# Reading an antibody interface on ClpS

An arginine projects from a helix of ClpS, the bacterial adapter protein of the ATP-dependent Clp protease, and both chains of an antibody Fv close around it. The structures and binding effects described here are all computed, and none has been measured.

Target sequence: MHGSKQLSQHDWDSDSDVVTEKKTRLKKPRLFKVIFHNDNYTTMEFVVQILEQVFHKSPAESAQIMLRVHNHGSGVAGIYPREVAETKLETTIALARREGHPLMVTMEPE

Starting Fv: VH: EVKLVESGGGLVKPGGSLKLSCAASGFSLSSYLISWVRQTADKRLEWVASIRNEEFIFYSGSVKGRFTISRDIARNILYLQMSSLRSEDTAMYYCARINSTLFAMEYWGQGTLVTVSA VL: DVVVTQTPLSLPVSLGDQASISCRSSQSLLSDDSLYLLEWYLQKPGQSPKLLIYKGSNRASGVPDRFSGSGSGTDFTLKISRVEAEDLGVYYCFQVSPRTDTFGGGTKLEIK

Folding the sequences together gives this model.
């Protein structure tokens, strides 16, 4: 596992040194919420399907999140590091377009 | 049984107009996104337009402004009104419906041929 | 705009051969936990296109297990382990993205 102290490819370009290694590894990754927003056209069935297939939620959890979106205007589909959240957001938008749903999906820091 | 049948193709001169129909059975057009896809003589396939409802309509850049997709829900018929036709619009026109479990175009009609020629 | 390139354009085979068709996208296809937004279609002579593979590797109903899809990122492959006469026709890959849906140029599978 690391070194501290600090080095290699990207790290040897500067001088910092040392030490302590792997400082970036010690910091928690920033997490992002992926949020579905309610609209008058996207079906409840589609929302549940996406939560199960893309966000890997159980059937019960998917129904709960879908009802929150419907009843409260929005709901958190999941919380992930930035790259994963972006991928799930983009996948959801692509599938919504594929089915003709205007589902609005956003992400924001936790 | 899901079934799609296209009609309305024919020979038309450049600058002319033509309206294609796609009669759907076994499902309601109001419940699915339906697309027009065309195939040119060199066998290339090209997405043309899609509709789910009056608030969700898309066109490819090659036809935007010239083609209008619409539907008659009571008769369960999808339409493609084509105008300002060009020779490059010559193609076999298919309508296709997605399978919502697969997120893929599982259902296709037999196609209707449009020839744009002087 | 996404560009999808299929190779080869023509693939002559003998019956019983393995066939391999490549689909390459100019942008990475969306992939999360093996959910790839890429499909394969076969159009037999005189017929409309028919779905073979969805989500990169899943066979549609009725598609024999000699067809397999694989790949990730920008590169995807359709393999036919033992070509039969009924497999002849033109194969298309189809890429789904947030902005556009794009067909590859097609690969004609034909007898030598």
């Amino acid at each position: 596992m690391h070194g501290s102290k600090q080095l290699s490819q990207h790290d040897w370009d500067s001088d910092s040194d040392v030490v302590t290694e792997k400082k970036t590894r010690l910091k928690k990754p920033r997490l992002f919420k992926v949020i579905f927003h309610n609209d008058n056209y996207t079906t409840m069935e589609f929302v549940v399907q996406i939560l199960e297939q893309v966000f890997h939620k159980s059937p019960a959890e998917s129904a709960q999140i879908m009802l929150r979106v419907h009843n409260h205007g929005s709901g958190v589909a999941g919380i992930y590091p930035r790259e994963v959240a972006e991928t799930k957001l983009e996948t959801t938008i692509a599938l919504a377009r594929r089915e003709g749903h205007p589902l609005m999906v956003t992400m924001e820091p936790e | 049984e899901v079934k799609l049948v296209e009609s309305g193709g024919g020979l038309v001169k450049p600058g002319g107009s033509l309206k294609l129909s796609c009669a759907a059975s076994g499902f309601s057009l109001s419940s699915y996104l339906i697309s027009w896809v065309r195939q040119t003589a060199d066998k290339r396939l090209e997405w043309v337009a899609s509709i789910r409802n009056e608030e969700f309509i898309f066109y490819s850049g090659s036809v935007k402004g010239r083609f209008t997709i619409s539907r008659d829900i009571a008769r369960n018929i999808l339409y493609l009104q084509m105008s300002s036709l060009r020779s490059e619009d010559t193609a076999m026109y298919y309508c296709a419906r997605i399978n919502s479990t697969l997120f893929a175009m599982e259902y296709w009609g037999q196609g209707t041929l449009v020839t744009v020629s002087a | 705009d996404v560009v999808v390139t299929q190779t080869p354009l023509s693939l002559p085979v003998s019956l019983g051969d393995q066939a391999s068709i490549s689909c390459r996208s100019s942008q990475s296809l969306l992939s999360d936990d093996s959910l790839y937004l890429l499909e394969w279609y076969l159009q037999k002579p005189g017929q409309s296109p028919k779905l073979l593979i969805y989500k990169g590797s899943n066979r549609a109903s009725g598609v024999p297990d000699r067809f397999s899809g694989s790949g990730s990122g920008t590169d995807f492959t359709l393999k036919i382990s033992r070509v039969e006469a009924e497999d002849l026709g033109v194969y298309y890959c189809f890429q789904v993205s947030p902005r556009t849906d794009t067909f590859g140029g097609g690969t004609k599978l034909e007898i030598k």

Numbering runs sequentially along each chain. Binder residues carry VH or VL, and unprefixed residues belong to ClpS.

That arginine, Arg98, forms salt bridges with VL Glu39 and VL Asp101. The VH loops cover Glu99 through Pro102, while CDR-L1 reaches toward Val54, His56 and Lys88. The starting Fv is the first lead.

## Variant 1

Q: If I introduce VH S100I and VH F103L, does predicted binding go down?

A: Yes, it drops sharply. In CDR-H3, VH Ser100 hydrogen-bonds to Glu99 and, through its backbone, to Gln49. VH Phe103 rests against Phe46, Gln49, Leu95 and Glu99. The variant has no reliable pose, so losing a hydroxyl cannot be separated from losing a ring.

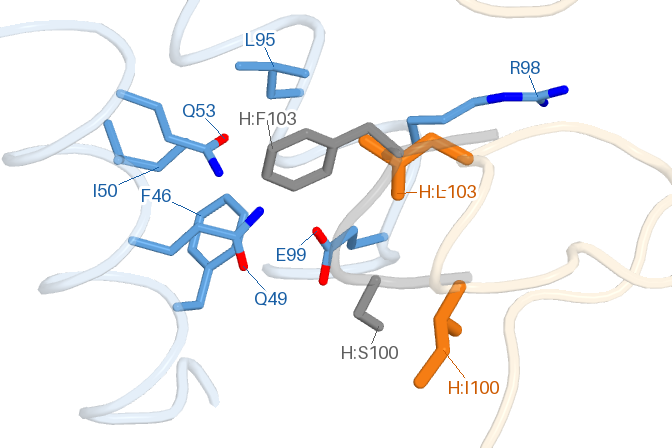
VH S100I and F103L near Phe46, Gln49 and Glu99, with old side chains gray, new ones orange and target residues blue. These views use one predicted model apiece and draw its polar contacts as dashes; a bond that most other predictions lack is treated as absent in the text.

## Variant 2

Q: Would VH F56W with VH F103L strengthen the modelled grip?

A: No, it weakens the grip. VH Phe56 in CDR-H2 covers Gly100, His101 and Pro102, whereas tryptophan touches only Pro102, perhaps fitting the loop poorly. VH Leu103 keeps most of the old ring's contacts but misses Gln49. The salt bridge from VL Asp32 to Lys88 also disappears.

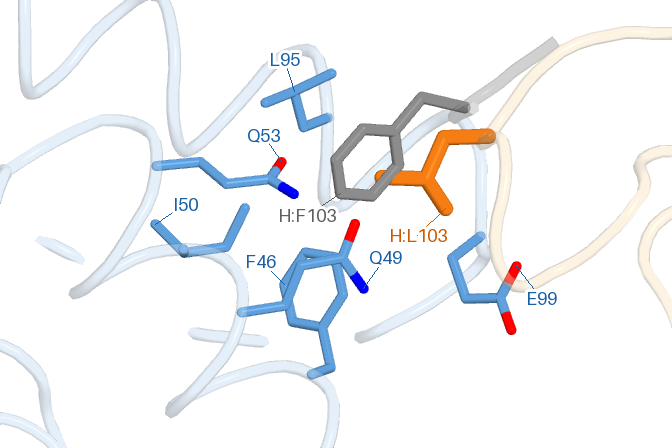
VH F103L beside Phe46, Leu95 and Glu99.

## Variant 3

Q: What do VH R52H and VH T101A do to predicted binding?

A: They weaken it greatly, and no dependable pose emerges. VH Arg52 forms a salt bridge with Glu99 and hydrogen-bonds to its backbone and to His101. VH Thr101 only grazes Gln49 and Gln53. The shorter, mostly neutral histidine is therefore the likelier cause.

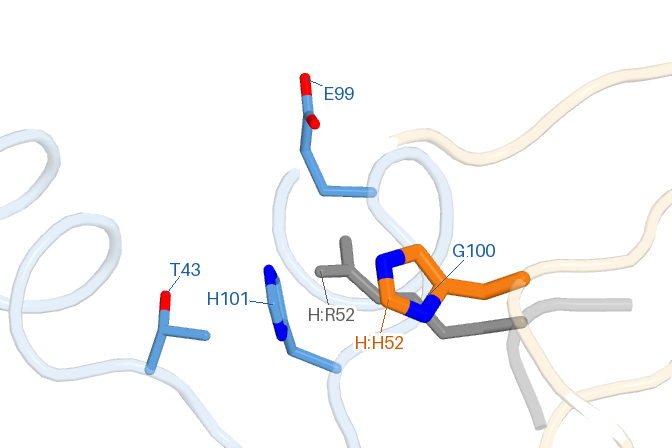
VH R52H near Glu99, Gly100 and His101.

## Variant 4

Q: True or false: VH L33K with VH S100F is predicted to outperform the current lead.

A: False, it would underperform badly. VH Leu33 in CDR-H1 lies against Glu99 and Gly100. Lysine brings charge to that packing site, while phenylalanine replaces the small serine that bonds to Glu99. Either could be disruptive, and the pose is too uncertain to tell.

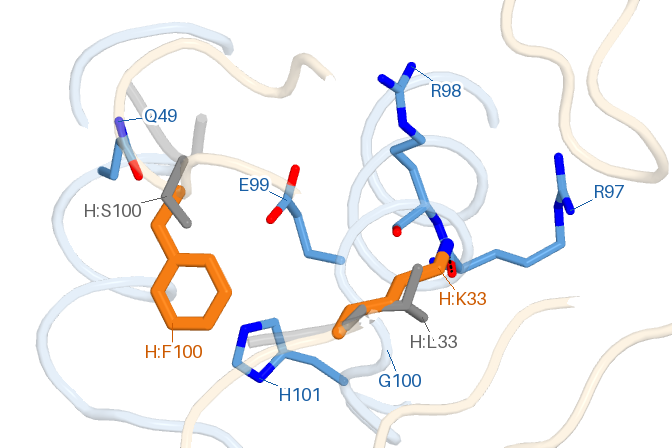
VH L33K and S100F around Arg98, Glu99 and Gly100.

## Variant 5

Q: If I introduce VH L33F and VH F103D, does computed binding go down?

A: Yes, steeply, with no trustworthy pose. Aspartate at VH 103 would put negative charge where the ring meets Phe46, Leu95 and the acidic Glu99, a plausible mismatch. The new ring at VH 33 may also crowd Gly100.

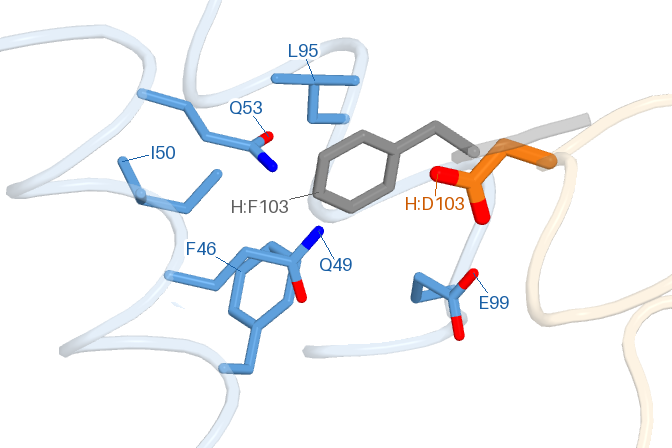
VH F103D near Phe46, Leu95 and Glu99.

## Variant 6

Q: Would VH I98E with VL R99W tighten the predicted grip?

A: No, it loosens it greatly, and the placement becomes unreliable. VH Ile98 lies against Arg98 and Glu99, so glutamate could repel one neighbor while attracting the other. VL Arg99 in CDR-L3 bonds to Arg97 through its backbone, which tryptophan might displace.

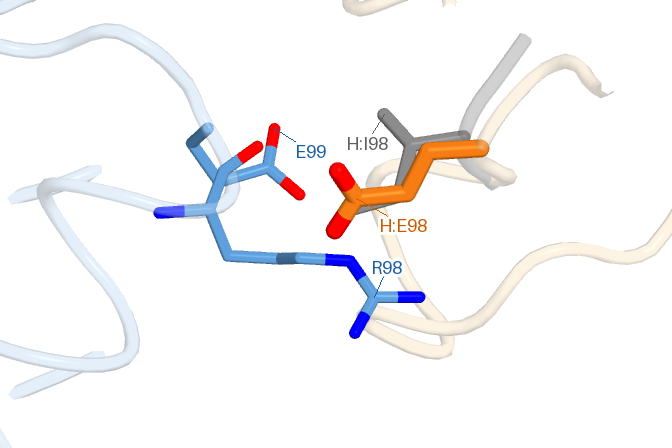
VH I98E beside Arg98 and Glu99.

## Variant 7

Q: What do VH F58Q and VH F103L do to modelled binding?

A: They strengthen it, and this variant becomes the current lead. VH Gln58 only brushes Arg97, as the phenylalanine did. VH Leu103 keeps the backbone hydrogen bond to Arg98 and the contact with Glu99, giving up Phe46, Gln49 and Leu95. Elsewhere, the VL Ser97 backbone gains a bond to Arg97, and VL Leu37 meets Ala94.

The mutated residues' contacts do not explain the gain. VH F103L also appears in variants 1 and 2, so its partner mutation evidently matters.

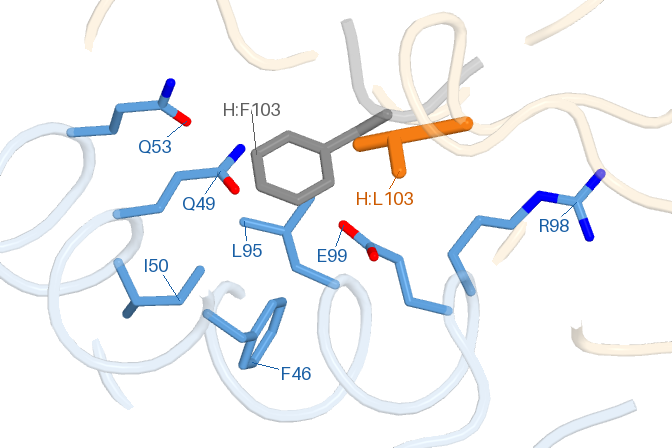
VH F103L among Phe46, Leu95, Arg98 and Glu99.

## Variant 8

Q: True or false: VH S100D with VL P98I is expected to outperform the current lead.

A: False, the two would roughly tie, and the lead stays. VH Ser100 now hardly touches Glu99, and aspartate puts a like charge near it. VL Ile98 meets Glu90 and Ile93 just as proline does. Both mutations seem tolerated, although opposing effects could cancel.

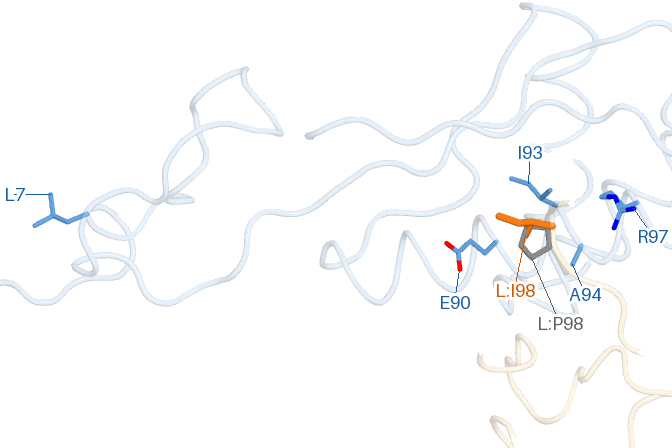
VL P98I beside Glu90, Ile93 and Ala94.

## Variant 9

Q: If I introduce VH E55F and VH S100Y, does predicted binding go down?

A: Yes, it falls a long way, leaving no credible pose. VH Glu55 lies against Tyr41 and Pro102, which a ring might disturb. Tyrosine again puts bulk at VH 100, as in variants 1 and 4.

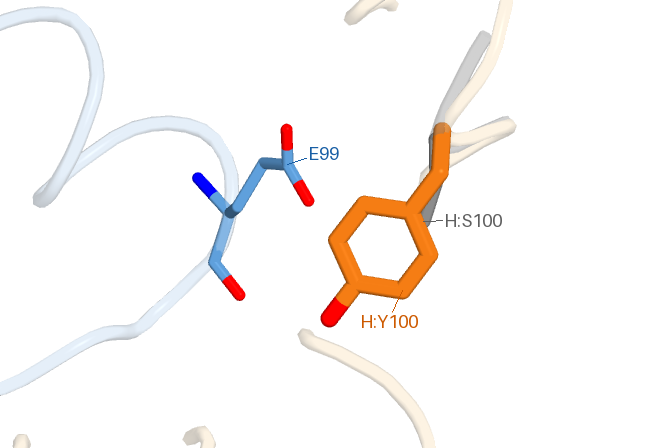
VH S100Y near Glu99, with the variant overlaid on the lead's pose.

## Variant 10

Q: Would VH S100F with VH A104V strengthen the computed grip?

A: No, it weakens it severely. VH Phe100 makes fuller contact with Glu99 than serine does, and VH Val104, like alanine, only skims Arg98. These contacts leave the drop unexplained, though CDR-H3 may accommodate the extra volume poorly.

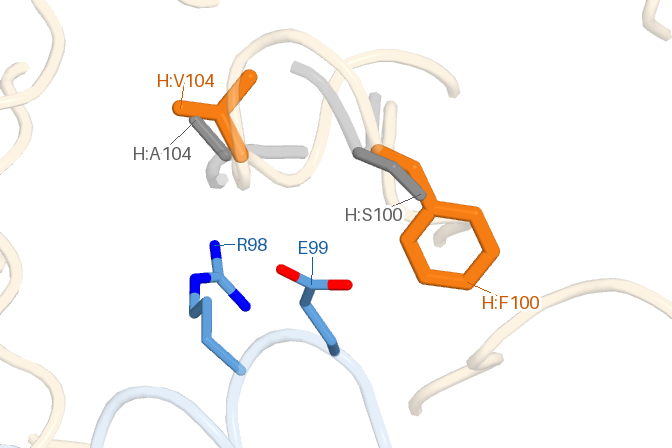
VH S100F and A104V near Arg98 and Glu99.

## Variant 11

Q: What do VH R52V and VL D101L do to predicted binding?

A: They weaken it drastically. In the current lead, VH Arg52 bonds to the Glu99 backbone, and VL Asp101 now pairs with Arg97. Neither replacement can make those polar interactions. The Fv adopts a different pose, with VH Val52 on Ala63, Met66 and Leu67, and VL Leu101 on Pro59.

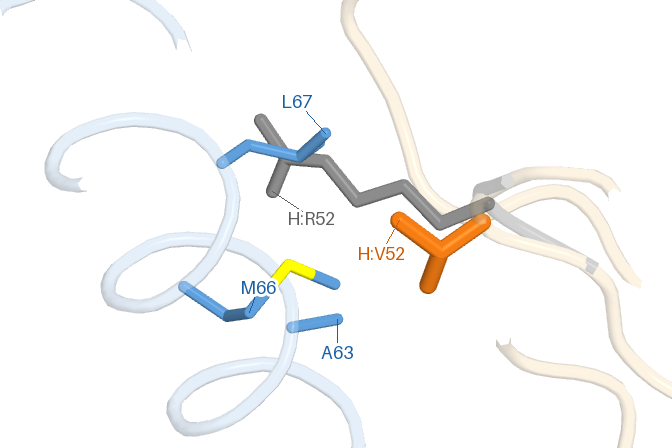
VH R52V near Ala63, Met66 and Leu67, with the lead overlaid on the variant's pose.

## Variant 12

Q: True or false: VH L33P with VL D101N would beat the current lead in modelled binding.

A: False, it would underperform. VH Pro33 touches Glu99 in place of leucine's Arg98 and Gly100. VL Asn101 resembles aspartate but lacks its charge, and the Arg97 salt bridge goes. The pose shifts, and CDR-H2 loses contacts with Tyr41 and Pro102.

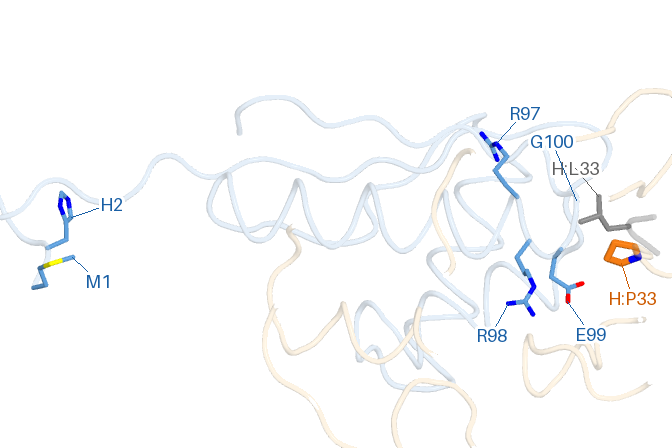
VH L33P near Arg98, Glu99 and Gly100.

## Variant 13

Q: If I introduce VH R52V and VL V96I, does expected binding go down?

A: Yes, heavily, and the pose is unresolved. Isoleucine only modestly enlarges VL Val96, which lies against Arg98. Valine at VH 52 cannot hydrogen-bond to the Glu99 backbone through its side chain. Together with variants 3 and 11, this suggests that the arginine matters.

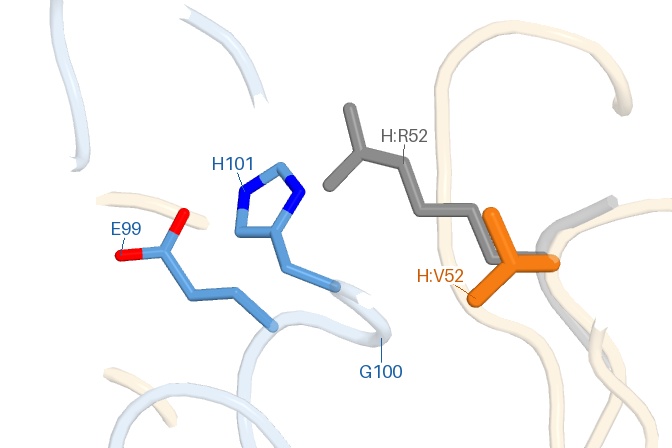
VH R52V near Glu99, Gly100 and His101, with the variant overlaid on the lead's pose.

## Variant 14

Q: Would VL L29F with VL D33L strengthen the predicted grip?

A: Yes, it strengthens binding, and this variant becomes the current lead. VL Leu29 has no stable target contact, whereas phenylalanine lies across Glu90, Thr91 and Ala94. VL Leu33 trades aspartate's hydrogen bond with His56 for packing on Thr91. Nonpolar cover of this helix plausibly drives the gain.

The pose also shifts. VH Glu55 gains a hydrogen bond to Asn40 while nearing the like-charged Asp39, and VH Arg52 loses its Glu99 backbone bond, so that bond is apparently dispensable here.

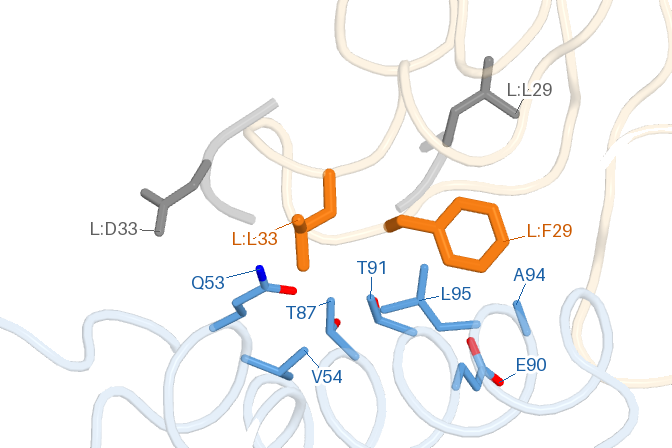
VL L29F and D33L near Glu90, Thr91 and Ala94, with the earlier binder overlaid on the variant's pose.

## Variant 15

Q: What do VH A104G and VL D101P do to computed binding?

A: They weaken it greatly. VH 104 remains marginal to Arg98, but VL Pro101 loses the Arg97 salt bridge. The pose shifts, and VH Gln58 also loses a hydrogen bond to Arg97. Lost charge pairing is a likely cause, though glycine and proline can both reshape loops.

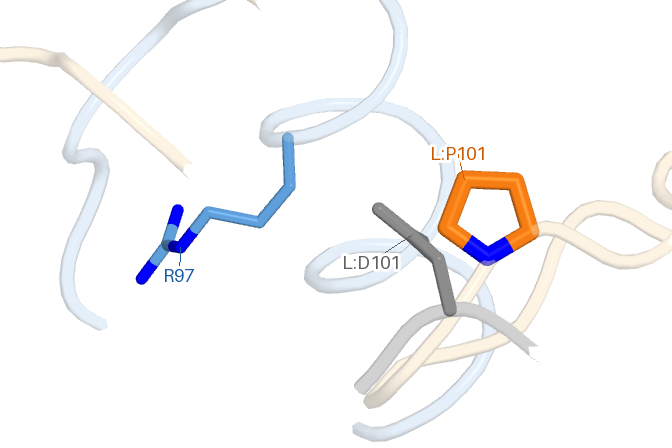
VL D101P beside Arg97.

## Variant 16

Q: True or false: VL D32E with VL Y36L is predicted to outperform the current lead.

A: True, it would outperform it, and both mutations carry forward. VL Tyr36 only grazes Leu95, while leucine settles against it. VL Asp32 has no lasting contact by now, and glutamate just reaches His56. The leucine-to-leucine fit is the more obvious explanation, although neither mutation is tested alone.

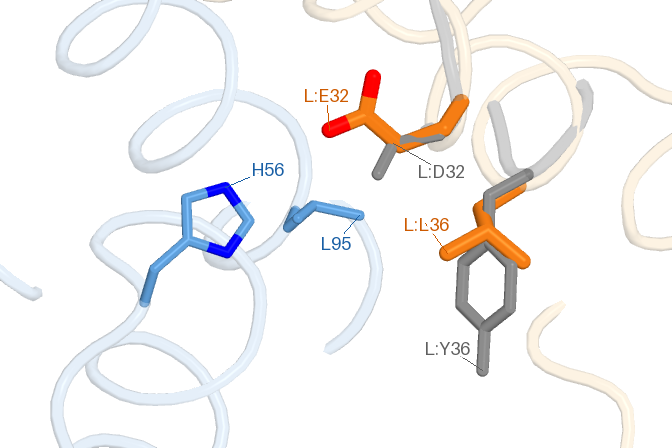
VL D32E and Y36L near His56 and Leu95.

## Variant 17

Q: If I introduce VL Q27N and VL P98S, does modelled binding go down?

A: Yes, it drops. VL Gln27 hydrogen-bonds to Glu90, and the shorter asparagine loses that contact. VL Ser98 supplies its own bond to Glu90 and still touches Ile93. However, VL Phe29 leaves Thr91 and Ala94, and the new bond probably cannot repay that loss.

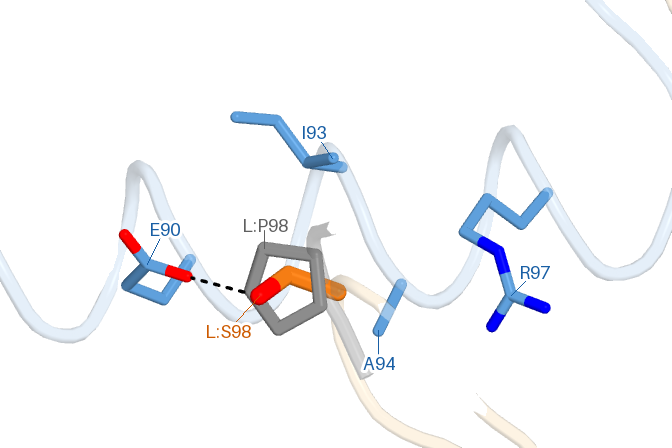
VL P98S beside Glu90 and Ile93.

## Variant 18

Q: Would VH L33Y with VL F29L improve the predicted grip?

A: No, it weakens it greatly. VH Tyr33 extends leucine's Gly100 contact to Arg98 and Glu99, and bonds to the Arg97 backbone. Yet VL Leu29 merely brushes Thr87 and Glu90, giving up the ring's hold on the helix, and CDR-H2 loses contacts with Tyr41. These losses apparently outweigh the tyrosine's gains.

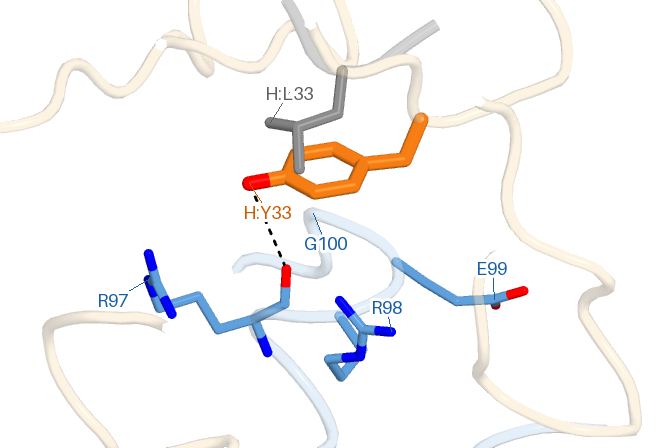
VH L33Y against Arg97, Arg98, Glu99 and Gly100.

## The resulting design

Variant 16 is the best overall, with a confidently modelled interface and far better predicted binding than the start. It carries VH F58Q and F103L, plus VL L29F, D32E, D33L and Y36L.

Final Fv: VH: EVKLVESGGGLVKPGGSLKLSCAASGFSLSSYLISWVRQTADKRLEWVASIRNEEFIQYSGSVKGRFTISRDIARNILYLQMSSLRSEDTAMYYCARINSTLLAMEYWGQGTLVTVSA VL: DVVVTQTPLSLPVSLGDQASISCRSSQSFLSELSLLLLEWYLQKPGQSPKLLIYKGSNRASGVPDRFSGSGSGTDFTLKISRVEAEDLGVYYCFQVSPRTDTFGGGTKLEIK

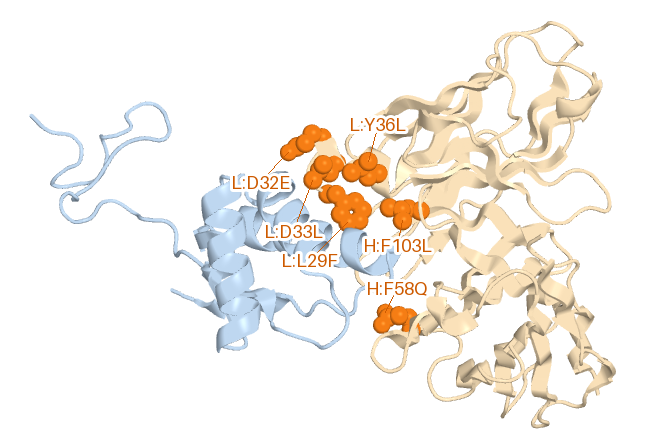
The final complex, with ClpS pale blue, the Fv pale orange and the side chains that differ from the start as orange spheres.

## What ClpS wants from a binder

The predictions favor acidic partners for the target's helical arginines: VL Glu39 for Arg98 and VL Asp101 for Arg97. Hydrogen bonds from VH Gln58 and the backbones of VH Leu103 and CDR-L3 support them.

They also favor nonpolar cover along that helix, with an aromatic ring at VL 29 over Glu90, Thr91 and Ala94, and leucines at VL 30, 33, 36 and 37 across Val54, Thr91 and Leu95. VL Gln27 supplies a hydrogen bond to Glu90.

On the target's loops, the favored design keeps VH Leu33 and VH Arg52 against Gly100, VH Phe56 over Gly100 through Pro102, and VH Glu54 and VH Glu55 at Tyr41.

The predictions discourage bulky side chains at VH 100, an acid at VH 98 or 103, replacing VH Leu33 or VH Arg52, and removing the charge at VL 101. Because every variant pairs mutations, each of these preferences remains an inference.